Fitting a helical minibinder to a methionine-rich surface

A surface rich in methionine poses an awkward chemical problem. Its side chains are greasy and flexible, with few directional interactions to hold a partner in one place. The site on the nucleoid-associated protein SAMN04488027_10875, from Psychroflexus, runs from such a surface into charged and polar side chains, so a binder faces both kinds of chemistry.

The target sequence is: MFGDMMGMMNKIKETQAKVEETKKRLETVTLLEKSNDELLTVKITANREIKSIEIDDELLQDKEQLEDYLILTINKAIKKAGEVNEAEISAVAKDGLPDIPGLTS

The starting design, a 66-residue minibinder, is: HRMSREELLERFDELFDEYERLAEAAERAEAAGGSPERLAELVFLLTEGMKTALELFEVIVAQARQ

Here is the predicted structure of the unmutated complex.
Amino acid sequence: MFGDMMGMMNKIKETQAKVEETKKRLETVTLLEKSNDELLTVKITANREIKSIEIDDELLQDKEQLEDYLILTINKAIKKAGEVNEAEISAVAKDGLPDIPGLTS
Amino acid sequence: HRMSREELLERFDELFDEYERLAEAAERAEAAGGSPERLAELVFLLTEGMKTALELFEVIVAQARQ
């Protein structure tokens, strides 16, 4: 009887550890997001840290155009990073916890 | 007022250790032929501890996704 209760608690602890491992791994996972014409490339982590921005010289000719490219591409990069982060953390949390009768809804 | 991630993880570890000690004590009481009232009390305490751990786990997961 009490062995089953300890086993359930052990599973919760194991799942929590996997969430922490995944969170740490996502800090080093990088994504490349490019403008449609590939003149702008943003490198971002799955934890939403921008690592680099590469700008083709063609974009340096028009300041307003560059600003628009930056806004669009950076926002897409942030959105994508967030989607990857949420999907990975949620999957690990869900896969690690079985249904525990009377403790989860 | 808000717990940091480090504080949440530390609290979770404390809850697990407390739970483990209680579960071991409960197994000893059962093996020694403990009264039904004592064993029911130990089941209740372990159930409450697991509920608290799950609540804290959900907070940890929500913070990890931010």
């Amino acid at each position: 009887m009490f062995g089953d209760m300890m086993g359930m608690m052990n599973k919760i602890k194991e799942t929590q550890a996997k969430v922490e491992e995944t969170k740490k791994r996502l800090e080093t996972v990088t994504l490349l997001e490019k403008s449609n014409d590939e003149l702008l490339t943003v490198k971002i982590t799955a934890n939403r840290e921008i690592k680099s921005i590469e700008i083709d010289d063609e974009l340096l000719q028009d300041k307003e155009q560059l600003e628009d490219y930056l806004i669009l591409t950076i926002n897409k990069a942030i959105k994508k990073a967030g989607e990857v982060n949420e999907a990975e953390i949620s999957a690990v949390a869900k896969d690690g916890l079985p249904d525990i009768p009377g403790l989860t809804s | 007022h808000r717990m940091s991630r480090e504080e949440l993880l530390e609290r979770f570890d404390e809850l697990f250790d407390e739970y483990e000690r209680l579960a071991e004590a409960a197994e000893r009481a059962e093996a020694a032929g403990g009264s039904p009232e004592r064993l029911a009390e130990l089941v209740f305490l372990l159930t409450e501890g697991m509920k608290t751990a799950l609540e804290l786990f959900e907070v940890i997961v929500a913070q990890a996704r931010q």

All structures here are modeled, and every effect on binding is a computed estimate that has not been tested by experiment.

The binder's first helix lies along the target helix that runs from F2 to K23. Its second helix touches the same stretch and reaches target residues farther along the chain, including I89, A93 and L97. Each variant makes one or two swaps in the binder and is compared with the reference, the best design so far.

The first variant is Q66T, at the binder's last residue, where the glutamine's backbone hydrogen bonds to target R48. The swap is predicted to be neutral and is not kept. Threonine only grazes R48, while binder E58 picks up a contact with target L103. The terminal hydrogen bond may be worth little, or the new contact may offset its loss.

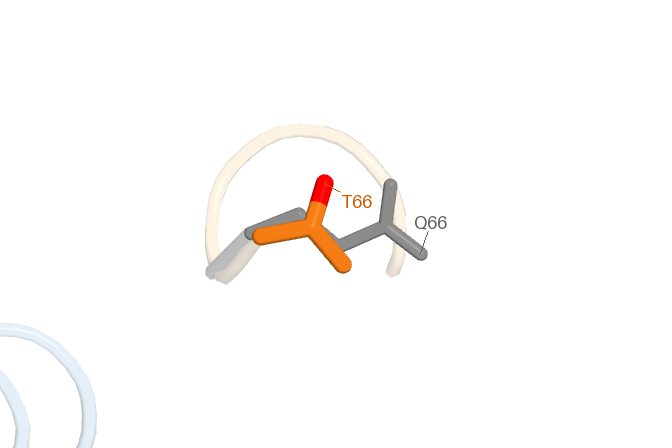
Q66T is shown without target neighbors, in the close-up colors of gray for the old side chain, orange for the new one and blue for any target residues. Here and below, any dashes link polar atoms that lie close in one sampled model; a bond that most other predictions lack is treated as absent in the text.

Next come R5L and F12Y, both in the first helix. Binder R5 forms a salt bridge with target E20 and lies against the like-charged K23, while binder F12 rests on target I12, K13 and Q16. Computed binding goes down sharply, and the variant has no reliable placement on the target. The added hydroxyl may be hard to accommodate near target I12, but there are no dependable contacts to check, and either swap could be responsible.

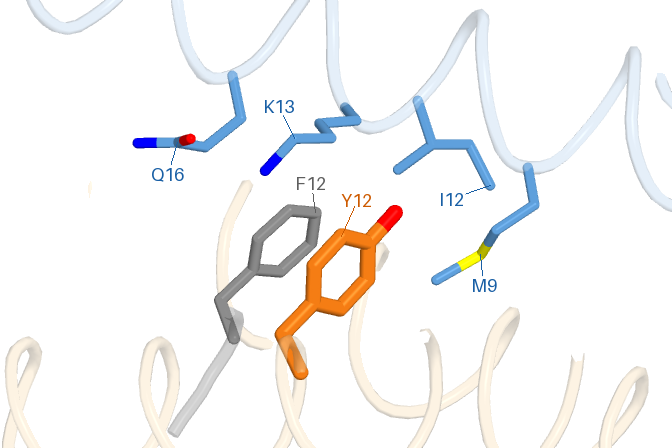
F12Y is overlaid on the reference pose, with target M9, I12, K13 and Q16.

L9N and E30F alter opposite ends of the first helix, where L9 touches target E20 and E30 touches target F2. This variant comes out far behind in the prediction. The new phenylalanine still meets F2, but the asparagine finds no steady partner, and the binder shifts, losing the salt bridge from its R5. Asparagine is more polar than leucine and less suited to a helix, which may contribute, though the swaps are not tested apart.

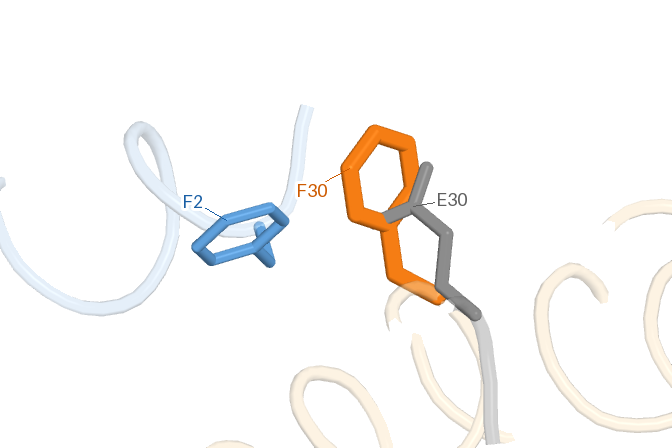
E30F appears beside target F2, with the old binder overlaid on the new pose.

F12H is paired with A26Y, replacing the ring that lies on target I12, K13 and Q16 and the small alanine next to target F2. The pair is predicted to be strongly deleterious. Tyrosine keeps the F2 contact, but histidine reaches only Q16, and the salt bridge between binder D13 and target K13 disappears. A smaller, more polar ring probably covers this patch less well, although the bulky tyrosine may share the blame.

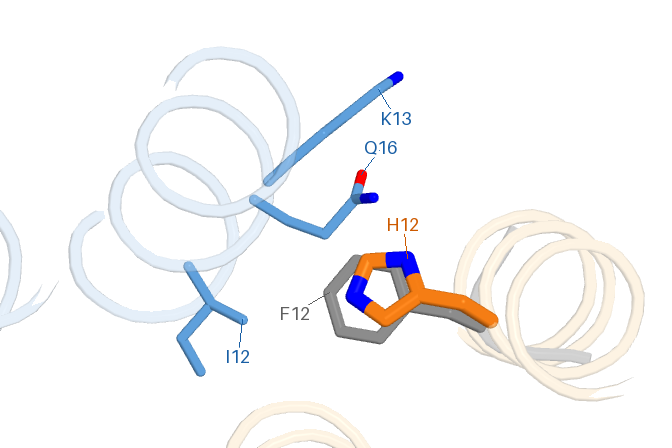
F12H is drawn with target I12, K13 and Q16.

R65Q changes an arginine near the end of the second helix that leans on target I89. The variant is expected to be a stronger binder and becomes the reference. Glutamine sits against target E86 and I89, hydrogen bonds to S90 and to the backbone of E86, and uses its own backbone to bond with target R48. Binder A64 loses its contact with I89. The shorter, neutral amide seems to suit polar groups that arginine leaves unused.

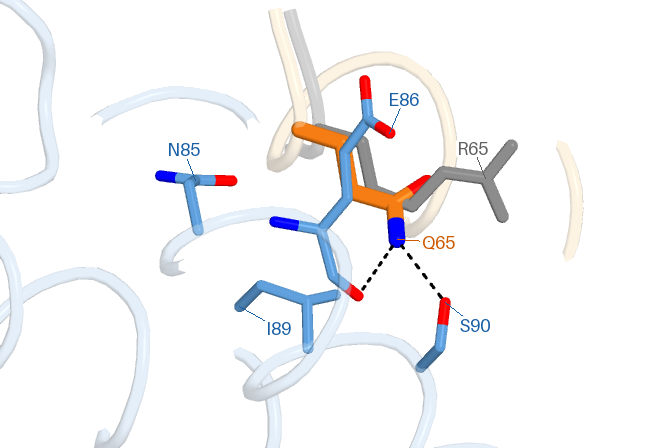
R65Q is shown among target N85, E86, I89 and S90.

With Q65 in place, M50L replaces a second-helix methionine that touches target M5 and M8. Computed binding holds about level, and the reference stays. Leucine contacts target M8, M9 and I100, apparently trading one set of greasy contacts for another of similar value.

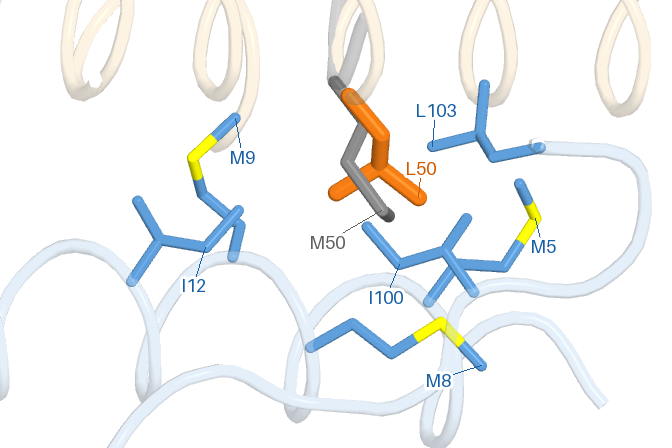
M50L is surrounded by target M5, M8, M9, I12, I100 and L103.

Y19A and Q65I involve both helices. Binder Y19 lies across target M5, M6 and M9 and hydrogen bonds to the backbone of M5, while Q65 bonds to target R48, E86 and S90. Together the swaps are predicted to be very harmful. Alanine hardly reaches the methionines, and isoleucine touches E86 and I89 without any of the hydrogen bonds. The salt bridge from binder D13 also goes. Lost aromatic packing and lost polar contacts plausibly both contribute.

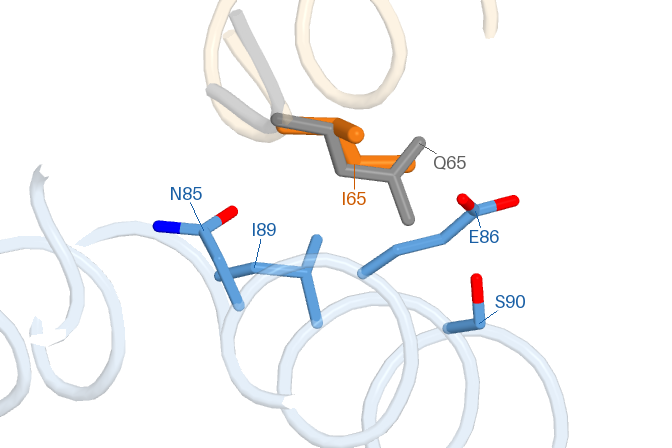
Q65I is drawn next to target N85, E86, I89 and S90.

R5F and A23V return to the first helix, changing the arginine beside target E20 and K23 and an alanine that touches target M6. The variant comes out ahead in the prediction, so both swaps join R65Q in the reference. Phenylalanine lies against target E20 and K23, and valine stays on M6. Elsewhere, binder L9, M50 and E58 gain contacts with target Q16, M9 and L103, respectively, while binder F12 leaves target Q16 and binder L39 and L42 ease away from target F2.

The salt bridge is gone, but so is the nearby pairing of like charges. Glutamate and lysine have hydrocarbon stems that a ring can rest on, and valine offers methionine more nonpolar surface than alanine does. Either effect could explain the gain, so neither swap gets sole credit.

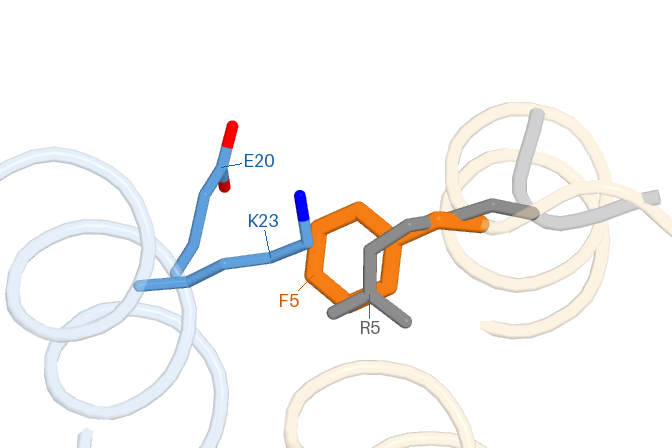
R5F is shown with target E20 and K23.

L54I and F57W sit about a turn apart on the second helix. L54 touches target I12 and I100, and F57 nestles among target I12, T15, Q16, V19, A93 and L97. This variant is expected to be a weaker binder. Tryptophan keeps the same neighbors, while isoleucine moves to target L103, which binder E58 no longer touches. The branched isoleucine may fit less well, or the larger ring may crowd its site.

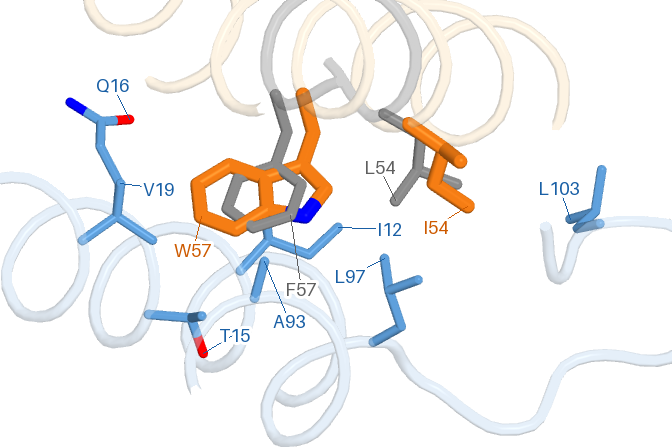
F57W and L54I appear with target I12, T15, Q16, V19, A93, L97 and L103.

A26G and A53G take a methyl group from each helix, one touching target F2 and the other target M9. The prediction puts this variant far behind, with no dependable bound arrangement. Glycine removes packing surface and makes a helix more costly to form, so the cause may lie in the binder's fold as well as its interface.

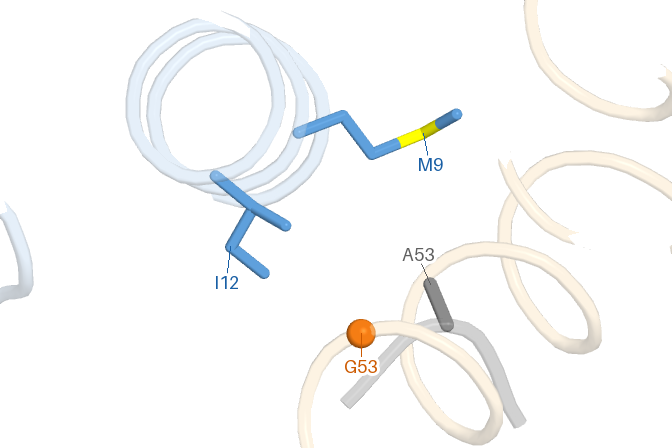
A53G is overlaid on the reference pose, near target M9 and I12.

F57L and Q65G replace the ring that spans target I12 through V19 on one side and A93 and L97 on the other, along with the glutamine bonded to target R48, E86 and S90. Computed binding goes down steeply. Leucine retains only L97, and glycine just brushes S90. The second helix appears to lose both hydrophobic and polar footholds, in proportions this pair cannot reveal.

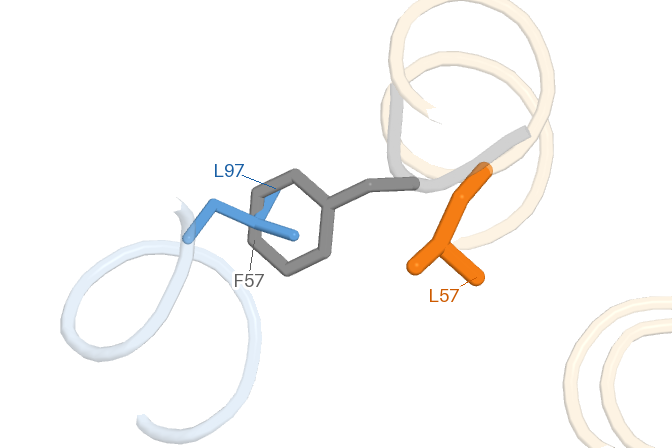
F57L is drawn with target L97, with the old binder overlaid on the new pose.

F16A acts alone in the middle of the first helix, where the phenylalanine covers target M6, M9, N10 and K13. It is predicted to be highly deleterious. Alanine makes only glancing contact with target M5 and M6, and binder Y19 loses its hold on M6. Here the loss belongs to a single position, most likely because a methyl group cannot fill the space the ring occupies.

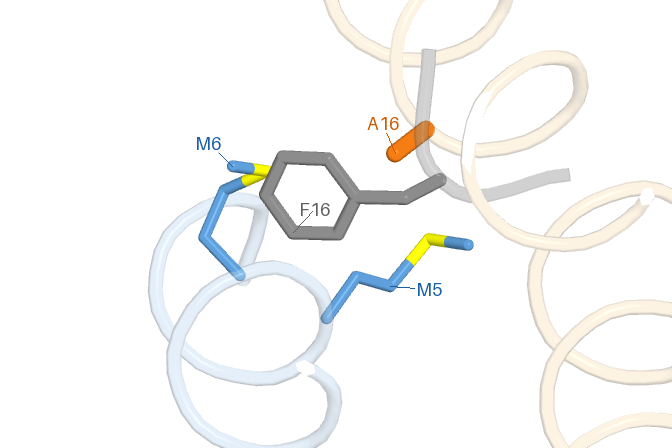
F16A appears near target M5 and M6, with the old binder overlaid on the new pose.

F16D changes that same ring, together with M50I at the methionine now touching target M8 and M9. The result is expected to be a much weaker binder, and its position on the target is uncertain. Since removing the ring is already costly with alanine, a short, charged aspartate among methionines is the likelier culprit. The effect of isoleucine remains unknown.

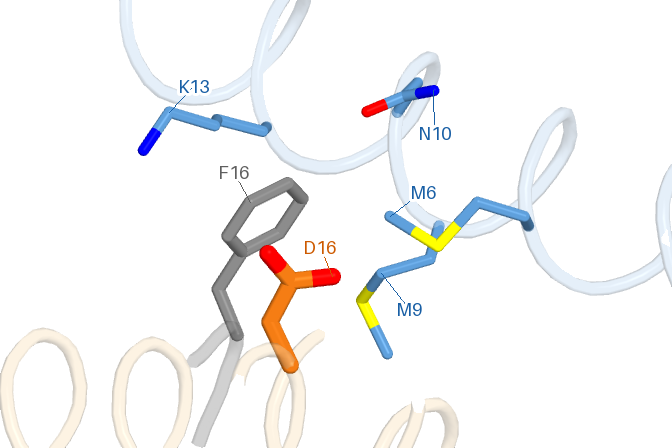
F16D is overlaid on the reference pose, with target M6, M9, N10 and K13.

L9Y and A26Y put tyrosines where leucine touches target Q16 and E20 and where alanine touches target F2. The variant comes out behind in the prediction. Binder Y9 keeps the leucine's partners, but Y26 meets target M5 instead of F2. Binder E30 and L46 also lose F2, and binder F5 loses target E20. Both variants containing A26Y fare poorly, hinting that bulk is unwelcome there, though each carries a second swap.

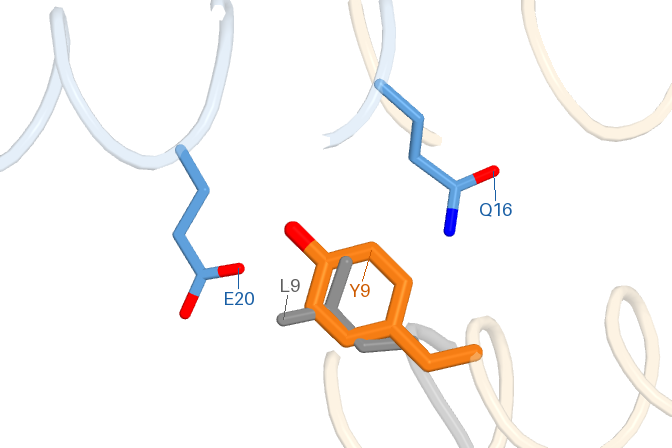
L9Y is shown beside target Q16 and E20.

L22Q alters a first-helix leucine that has no lasting contact with the target. The swap is predicted to be severely harmful, and no convincing complex emerges. Interface contacts do not explain this. One possibility is that the leucine helps hold the binder's helices together, a job that polar glutamine would do poorly.

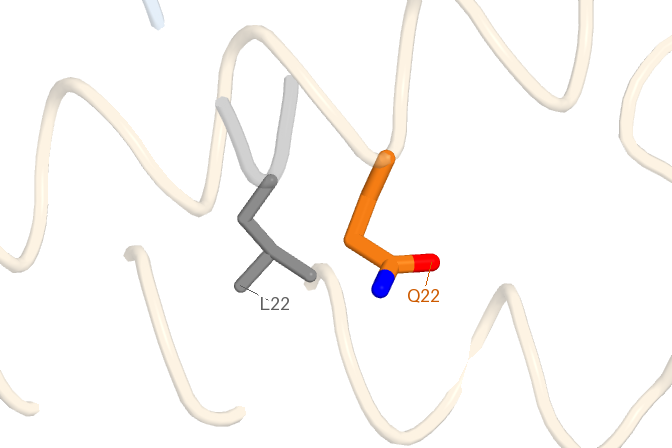
L22Q is overlaid on the reference pose, with no target residue near enough to draw.

K51R exchanges one positive side chain for another at a second-helix position without a steady target partner. It is predicted to be harmless but brings no clear gain, so it is not kept. Arginine finds no regular partner either, which probably explains the result. Binder E58 loses its contact with target L103 at little apparent cost.

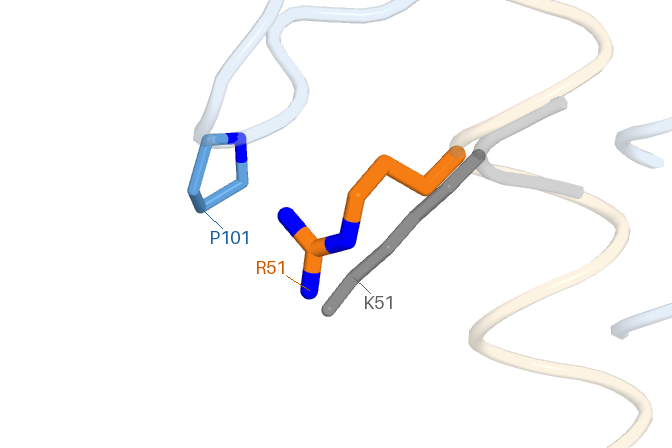
K51R is drawn with target P101.

L39I changes a leucine early in the second helix that only skims target F2. Computed binding is essentially unchanged, and the reference stands. Isoleucine skims F2 in the same way, suggesting that this edge of the interface hardly distinguishes the two shapes.

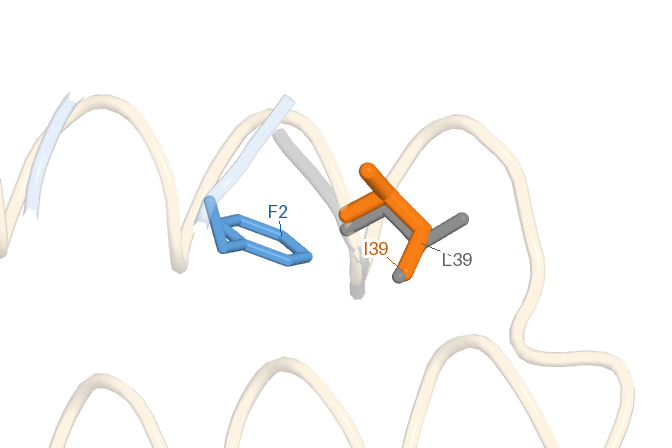
L39I appears alongside target F2.

Y19G and Q65W replace the tyrosine lying over target M5, M6 and M9 and the glutamine bonded to target R48, E86 and S90. The pair is predicted to be strongly deleterious and yields no trustworthy binding geometry. Glycine cannot supply the ring or its hydroxyl, and tryptophan is a bulky substitute for an amide. Either could matter, as in the earlier variant that changes these positions together.

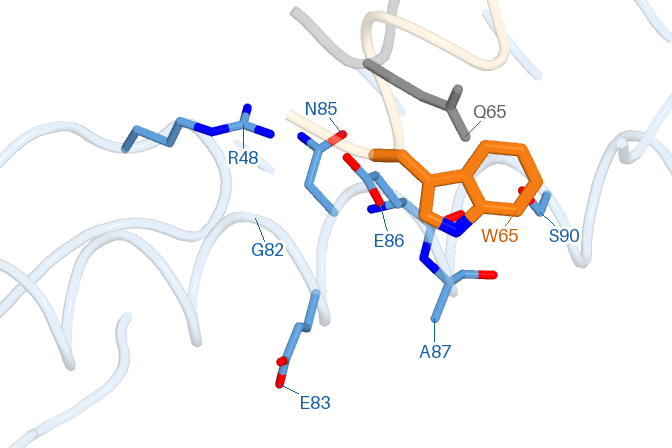
Q65W is overlaid on the reference pose, with target R48, G82, E83, N85, E86, A87 and S90.

The best design overall carries R5F, A23V and R65Q. It is expected to be a stronger binder than the starting design, and its interface is modeled with confidence.

Its sequence is: HRMSFEELLERFDELFDEYERLVEAAERAEAAGGSPERLAELVFLLTEGMKTALELFEVIVAQAQQ

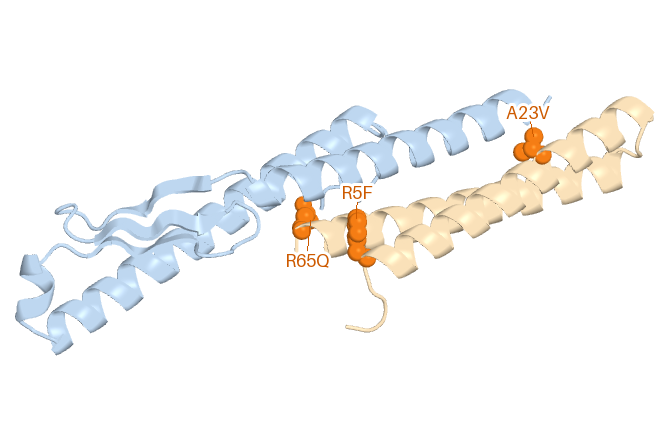
The final complex shows the target in pale blue and the binder in pale orange, with the side chains from R5F, A23V and R65Q as orange spheres.

The predictions favor a row of aromatic side chains along the target's methionine-rich helix. Binder F16 has the clearest support, covering target M6, M9, N10 and K13. Paired swaps also point to phenylalanine at binder position 12, tyrosine at 19 for both packing and a hydrogen bond to the target backbone, and phenylalanine at 57 to bridge toward target A93 and L97.

At the polar end of the site, they favor glutamine at binder position 65, where it can hydrogen bond with target E86 and S90. Phenylalanine at binder position 5 and valine at 23 are predicted to be beneficial as a pair, even at the price of a salt bridge. The swaps tried at binder positions 39, 50, 51 and 66 make little computed difference.

The predictions argue against shrinking the binder's central rings or making them more polar, putting glycine in its helices and, less certainly, adding bulk at position 26. They also favor keeping leucine at binder position 22, which appears to matter without steadily touching the target.